# A minibinder against the large ribosomal subunit protein eL18

The surface that the binder covered on eL18, a ribosomal protein from a Candidatus Aenigmatarchaeota archaeon, consisted of a loop flanked by helices. The loop offered exposed backbone and both aromatic and aliphatic side chains, while the helices were rich in charged residues. All structures and outcomes described here were computed, and no binding was measured experimentally.

Target sequence: MKRTGPTNPLLKELIRDLNRYKTKLWKDVAKRLERPSRRRARVNVAKFQRYCKDGEKIVVPGKVLGYGAIMKKVEVGAFQFSRDAKRKIEEAGGKVLELKEFAEKYKDGKGIRIME

Starting binder, 68 residues: DDDDDYFDDEEYYDPNDPYYRYIYFIRSNRFPLRLLDEMIERGDYSPEKIRILIRNMRHNLEDYLEAQ

Co-folded model of the target and the binder:
């Protein structure tokens, strides 16, 4: 019997911080981050373009990747961003934040959509 | 829907494989071209949206060329 949860100290600290907010949203995000790395979210910017509206605030409990294209303006918090994803989101007028900063900005979790 | 917006699999493909990188580049640029077609069909001629999509496509090309 072996749990292969996160061994990254920064990720462990993040999960602990998210659980402290005591909101359903941040507890759900923390739970998803506890998955093994191969099962954590990987979301390409094309998915934001297909399914999001301008002005949406999105949290990805994992990594945001740059496949495809995006012209919608979104604000995204994620554990990791590829260089390409960050560049494309920002050039479309959107904003990227590390997940710790994103959760501190939106502690109550209102208006935040989880995507994976 | 009309798109595969997930390139799902570092586990099954070597990211340094030239074939994988080529397919990734081609498919990544197919998406913004489809968006341009959709804009034309609905009469959306926004220069700003067109510039954003062209920049995205240029980034995809530059990333492919840097990996060569």
């Amino acid at each position: 019997m072996k749990r292969t949860g996160p061994t990254n100290p920064l990720l462990k600290e993040l999960i602990r911080d998210l659980n402290r907010y005591k909101t359903k949203l941040w507890k759900d995000v923390a739970k998803r981050l506890e998955r093994p790395s191969r099962r954590r979210a990987r979301v390409n910017v094309a998915k934001f373009q297909r399914y999001c509206k301008d002005g949406e605030k999105i949290v990805v409990p994992g990594k945001v990747l740059g496949y495809g294209a995006i012209m919608k303006k979104v604000e995204v918090g994620a554990f990791q961003f590829s260089r390409d994803a960050k560049r494309k989101i920002e050039e479309a007028g959107g904003k990227v934040l590390e997940l710790k900063e994103f959760a501190e900005k939106y502690k109550d979790g209102k208006g935040i959509r989880i995507m994976e | 829907d009309d798109d595969d917006d997930y390139f799902d699999d570092e586990e099954y493909y070597d990211p340094n494989d030239p074939y994988y990188r080529y397919i990734y580049f081609i498919r990544s640029n197919r998406f913004p071209l489809r968006l341009l077609d959709e804009m034309i069909e609905r009469g959306d001629y926004s220069p700003e949206k067109i510039r954003i999509l062209i920049r995205n496509m240029r980034h995809n090309l530059e990333d492919y060329l840097e990996a060569q």

The binder's first helix lay along the target's Tyr67, Gly68 and Ala69 and reached Gln49 and Arg50. Its second helix ran from the target's Met71 across the helix bearing Arg83, Arg87, Lys88 and Glu91, and its acidic N-terminal loop approached Arg50. Each design was made from, and compared with, the template, meaning the best design up to that point.

1. The M39L design ranked far worse than the starting binder. Leu39, in the first helix, rested against the target's Met71 as methionine had. Elsewhere, the binder's Asp5 lost its salt bridge to the target's Arg50, and the backbone of binder Arg27 lost its hydrogen bond to target Tyr67. The contacts at the edited position did not explain so large a drop.

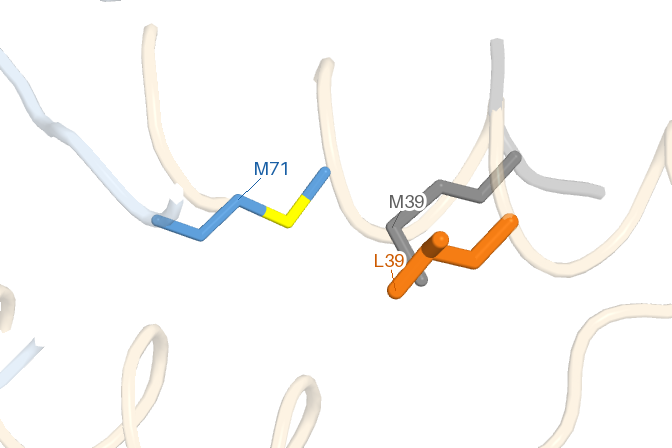
The M39L edit beside Met71, with the old side chain in gray, the new one in orange and target residues in blue. Only one of the repeated predictions is pictured each time, with dashes for its possible hydrogen bonds; a bond that most other predictions lack is treated as absent in the text.

2. With Y24W, predicted affinity decreased. Tyr24, in the first helix, had both lain against the target's Tyr67 and hydrogen-bonded to its backbone. Tryptophan, which lacks the hydroxyl, kept only the packing. The binder's Asp8 gained a salt bridge to target Arg42 while Asp5 lost its own to Arg50, so the missing hydrogen bond was only one possible cause.

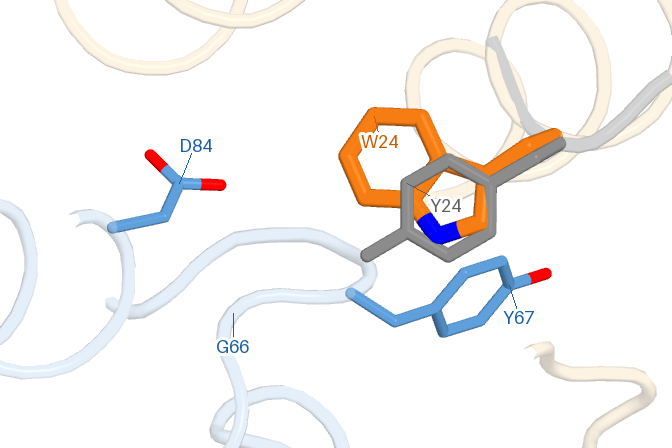
Y24W with the target's Gly66, Tyr67 and Asp84.

3. N56W ranked far worse. Asn56, in the second helix, had sat between the target's Ala69 and Lys88, hydrogen-bonding to the backbone of Ile70. The tryptophan variant could not be placed reliably on the target, perhaps because an indole ring was too large for this polar niche.

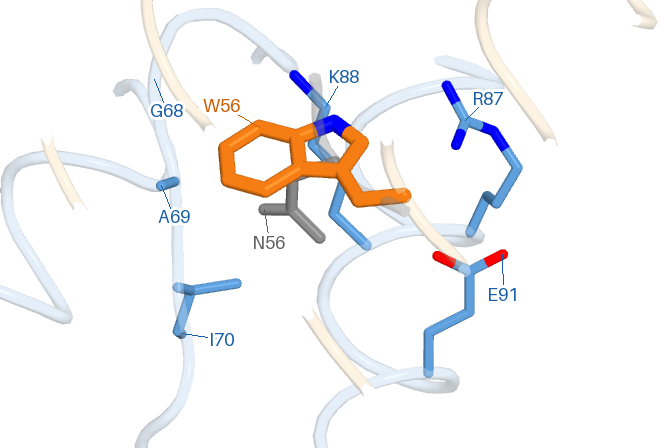
N56W among target residues including Ala69, Ile70 and Lys88.

4. Predicted affinity decreased sharply with N56D. Aspartate formed a salt bridge with the target's Lys88 but gave up the Ile70 hydrogen bond and the Ala69 contact. The binder shifted, and its Tyr24 and Arg27 lost their hydrogen bonds to target Tyr67. Aspartate matches asparagine in size but cannot donate a hydrogen bond, which suggested that a neutral amide suited this site better than a charge.

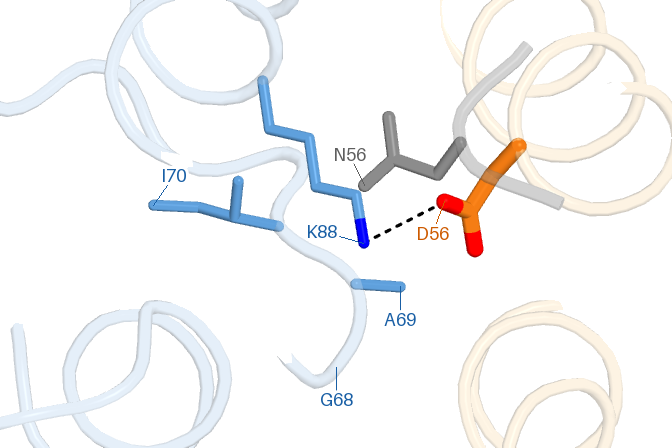
N56D with the target's Gly68, Ala69, Ile70 and Lys88.

5. The design carrying L35R ranked far worse. Leu35, in the first helix, had leaned on the target's Gln49, near Met71. With arginine there, no dependable binding arrangement emerged. A long, charged side chain may have been hard to accommodate where a compact nonpolar one had been.

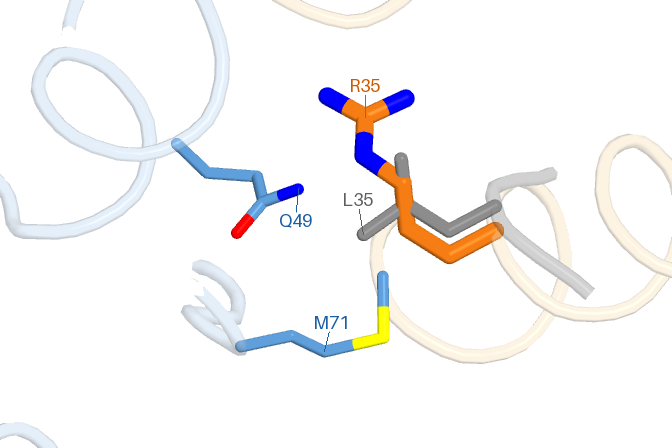
L35R beside the target's Gln49 and Met71.

6. L35W also brought a large decrease in predicted affinity. The leucine's contact with the target's Gln49 gave way to an uncertain placement of the whole binder. Since tryptophan is hydrophobic, nonpolar character alone seemed insufficient here, and size or shape probably mattered too.

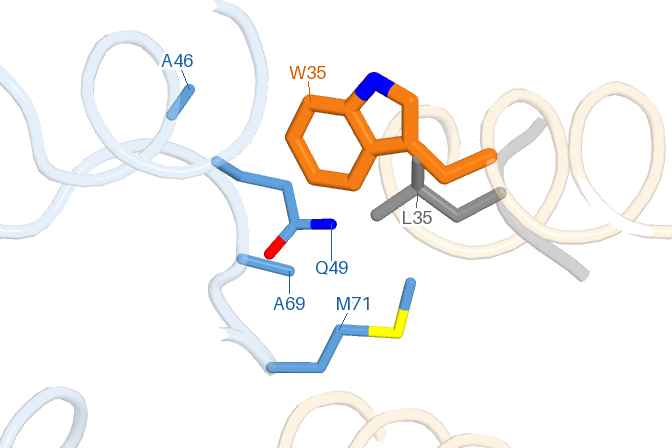
L35W with the target's Ala46, Gln49, Ala69 and Met71.

7. Together, E10W, R27N and N60Q ranked far worse. Trp10 found no lasting partner where Glu10 had grazed the target's Arg42, and Gln60 preserved the hydrogen bond to target Lys88. Asn27 still touched target Tyr67, but its backbone no longer hydrogen-bonded to it, and the binder's Tyr24 and Ser28 also lost interactions with that residue. A looser hold on the loop was a plausible cause, though no single edit could be blamed.

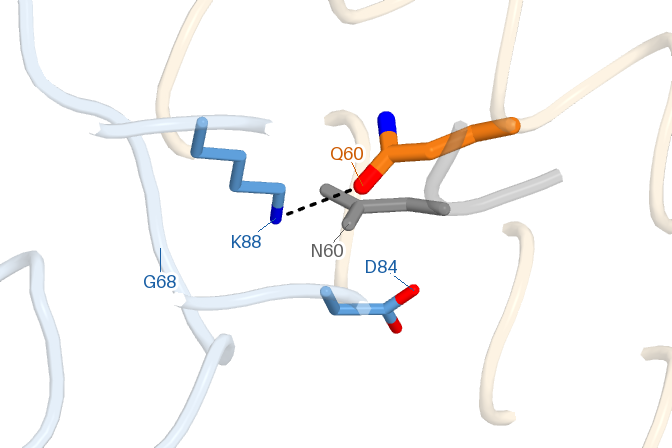
N60Q with the target's Gly68, Asp84 and Lys88.

8. R27K ranked better than the starting binder and became the template. Lysine, in the first helix, kept both the packing against the target's Tyr67 and the backbone hydrogen bond to it. Like arginine, it has an aliphatic stem that can lie along a ring. On the other helix, the binder's Asn60 gained a hydrogen bond to the backbone of target Gly68. The benefit may therefore have been indirect, as the contacts of position 27 were unchanged.

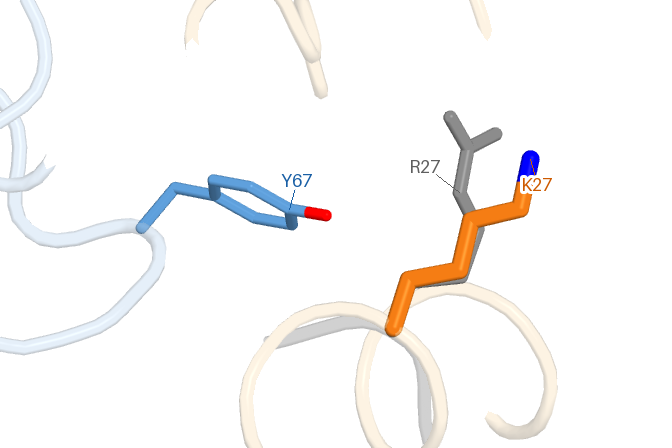
R27K against the target's Tyr67.

9. Predicted affinity decreased with E10P. Neither glutamate nor proline held a persistent target contact from this position in the N-terminal loop. Nearby, the binder's Asp5 and Asp8 gained hydrogen bonds to the target's Asn44 and Gly66, respectively, while the bond from binder Asn60 to target Gly68 disappeared. Proline may have redirected the loop, but the contacts gave no clear explanation.

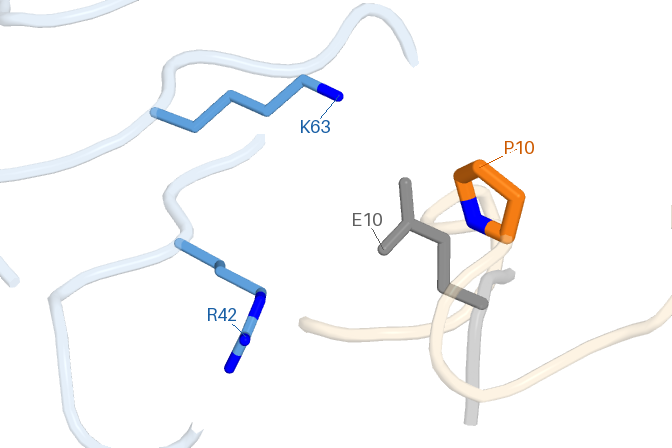
E10P with the target's Arg42 and Lys63.

10. The combination of D4Y, P32A and H59I ranked better, and all three edits passed into the template. Tyr4 had no stable target contact, and Ala32 only brushed the target's Ala69, on which proline had rested. Ile59, in the second helix, traded histidine's hydrogen bond to target Glu91 for packing against Asp84, Arg87 and Lys88, whose carbon stems can offer a nonpolar surface. The binder's Tyr24 now hydrogen-bonded to the target's Asp84 and the backbone of Gly66, although binder Asn60 lost its bond to Gly68. The new packing may have helped, but no edit was tested alone.

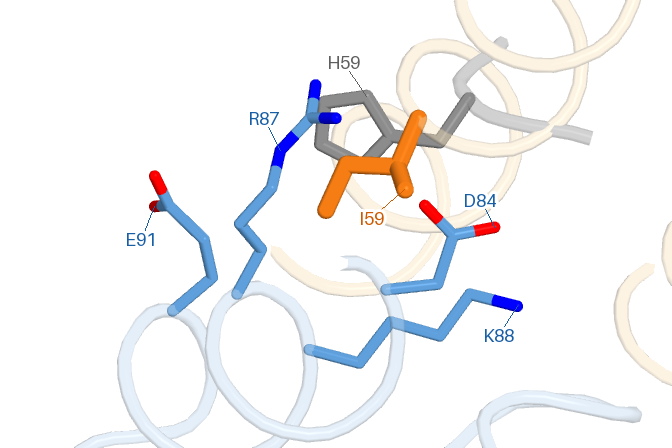
H59I with the target's Asp84, Arg87, Lys88 and Glu91.

11. D8G left the ranking about the same, and the template was kept. Asp8, in the N-terminal loop, had only skimmed the target's Arg50 and Tyr67, and glycine retained a faint contact with Tyr67. The carboxylate apparently contributed little.

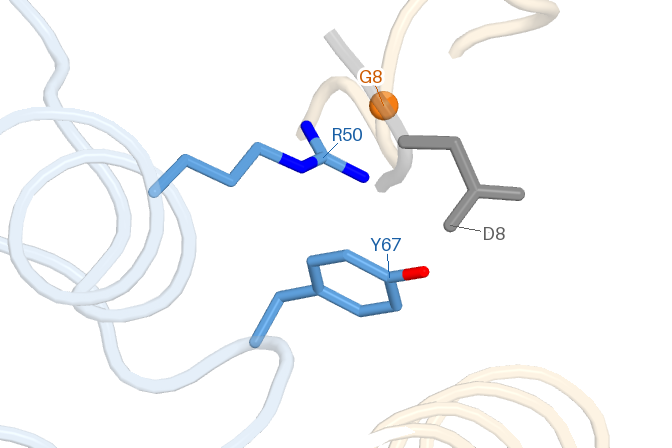
D8G with the target's Arg50 and Tyr67.

12. Predicted affinity was essentially unchanged by R55Q, which was not adopted. Arg55, in the second helix, had both lain against the target's Glu91 and formed a salt bridge with it. Glutamine kept only the packing. The ion pair thus seemed dispensable, as is common where water competes for the charges.

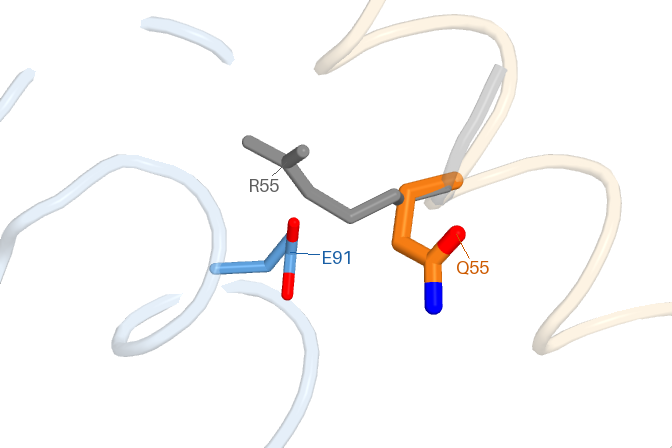
R55Q beside the target's Glu91.

13. A design with F31L, M39E and L53S ranked about level with the template and did not replace it. Phe31 had spanned the target's Ala46, Gln49, Arg50, Gly68 and Ala69, whereas the smaller leucine touched Ala46, Tyr67 and Gly68. Glu39 exchanged contact with target Met71 for a hydrogen bond to Gln49, and Ser53 stayed against Met71. The binder's Tyr24 returned from Gly66 and Asp84 to the backbone of Tyr67. Gains and losses may have cancelled, but methionine was evidently not indispensable at position 39.

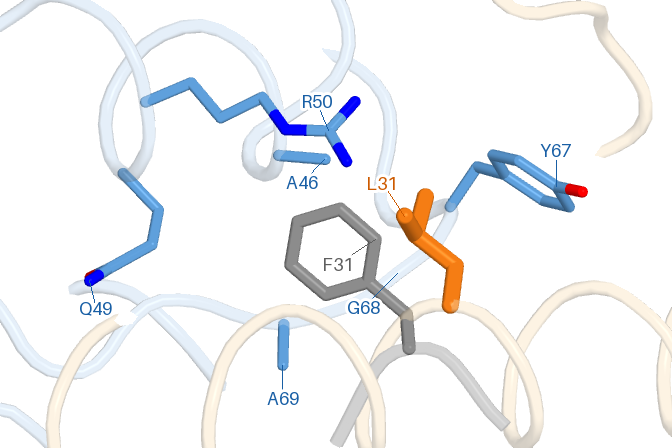
F31L among target residues including Ala46, Gln49, Arg50, Tyr67 and Gly68.

14. E66D made no appreciable difference to predicted affinity and was left out. Near the end of the binder's second helix, aspartate formed the same salt bridge to the target's Arg83 as glutamate had. This peripheral pairing appeared to tolerate a shorter side chain.

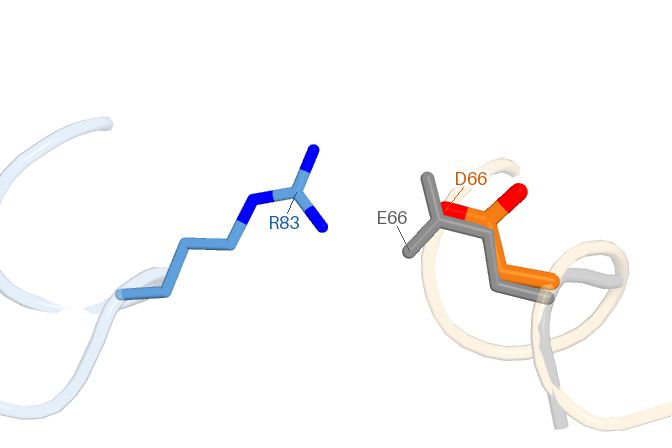
E66D with the target's Arg83.

15. D1L, L35K and N56R together ranked far worse. Asp1 had made no regular target contact, but Leu35 had nestled against the target's Gln49, Ala69 and Met71, and Asn56 had bonded to the Ile70 backbone. The variant had no trustworthy modelled position. Long cationic side chains at 35 and 56 were the likelier causes, given the earlier results there and the nearby target Lys88, though their effects could not be separated.

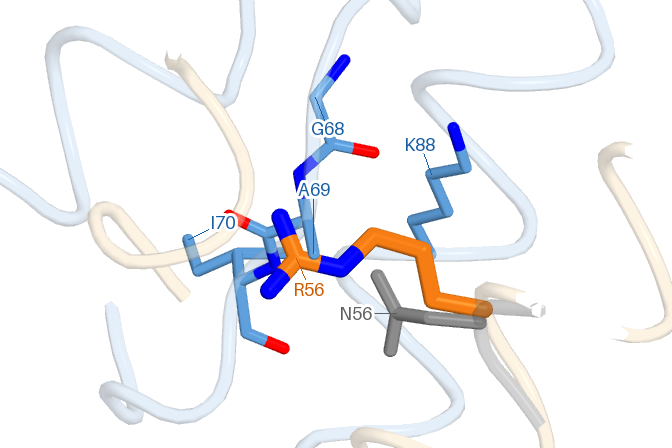
N56R, with the variant laid onto the earlier design's pose, beside the target's Gly68, Ala69, Ile70 and Lys88.

16. The ranking hardly moved with D9N, so the template stood. Neither aspartate nor asparagine engaged the target consistently from this loop position, and removing the charge seemed to matter little.

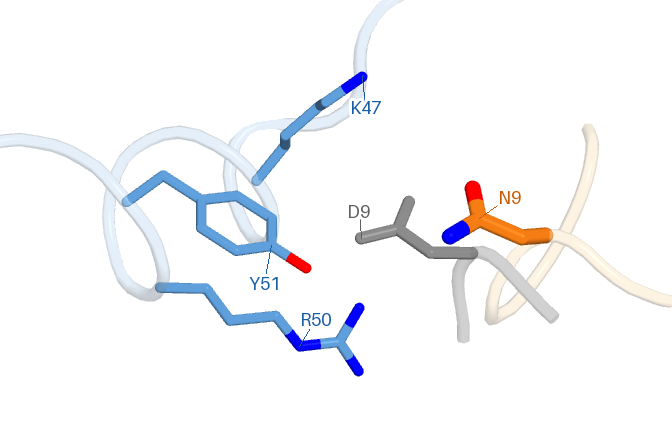
D9N with the target's Lys47, Arg50 and Tyr51.

17. With Y24K, L35I and E66M, predicted affinity stayed about the same, and none of the edits was retained. Ile35 reproduced leucine's contacts with the target's Gln49, Ala69 and Met71, consistent with a preference for a compact aliphatic residue. Lys24 lost tyrosine's hydrogen bonds and only grazed target Tyr67, while Met66 gave up the salt bridge to target Arg83. The binder's Ser28 and Lys49 regained contact with Tyr67 and Met71, respectively. In this setting, the lost polar bonds were either dispensable or compensated.

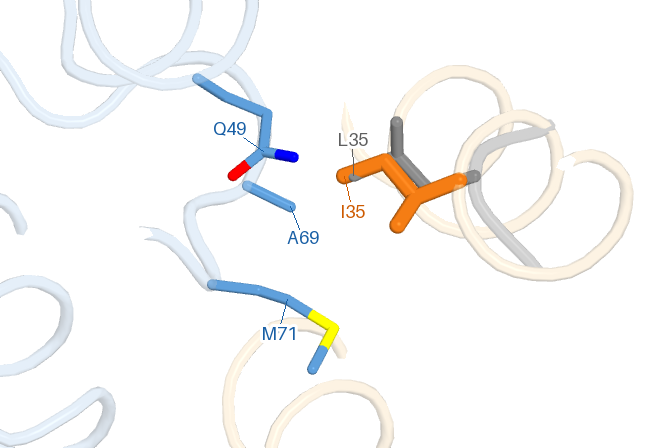
L35I with the target's Gln49, Ala69 and Met71.

18. Y4L, D8E and N56Q ranked on a par with the template, which remained in place. Leu4, like tyrosine, stayed largely clear of the target, and Glu8 settled against the target's Tyr67. Gln56 kept asparagine's contacts, including the hydrogen bond to the Ile70 backbone, and added one to the backbone of Lys88. Of the replacements tried at position 56, only this one retained a neutral amide, and only this one came without a large loss.

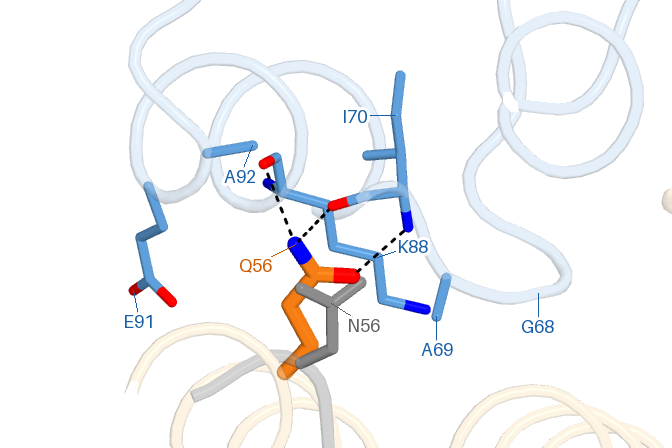
N56Q among target residues including Ala69, Ile70 and Lys88.

The best design overall was design 10, which carried D4Y, R27K, P32A and H59I. It ranked better than the starting binder, and its interface was predicted with confidence.

Final sequence: DDDYDYFDDEEYYDPNDPYYRYIYFIKSNRFALRLLDEMIERGDYSPEKIRILIRNMRINLEDYLEAQ

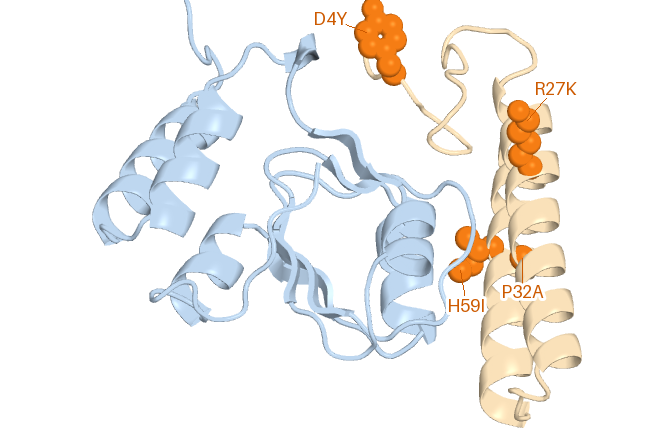
The whole final complex, with the target in pale blue, the binder in pale orange and the side chains that differ from the start as orange spheres.

The predictions favored a binder that held the target's Tyr67–Met71 loop between two helices. The clearest preferences were for a compact aliphatic residue at binder position 35, against the target's Gln49, Ala69 and Met71, and a neutral amide at 56, bonded to the Ile70 backbone. Lysine was preferred at 27, beside target Tyr67. Isoleucine at 59, against the stems of target Arg87 and Lys88, belonged to an improved design, although its own contribution remained unknown. The binder's Tyr24, Phe31 and Met39 completed the hold on the loop, yet each could be replaced in combination with other edits.

The salt bridges to the target's Glu91 and Arg83, and the charges at binder positions 8 and 9, appeared to be optional. The predictions argued most strongly against bulky or charged residues at 35 and 56, even when a charge gained a salt bridge. They also disfavored leucine at 39, tryptophan at 24 and proline at 10, for reasons the contacts left less clear.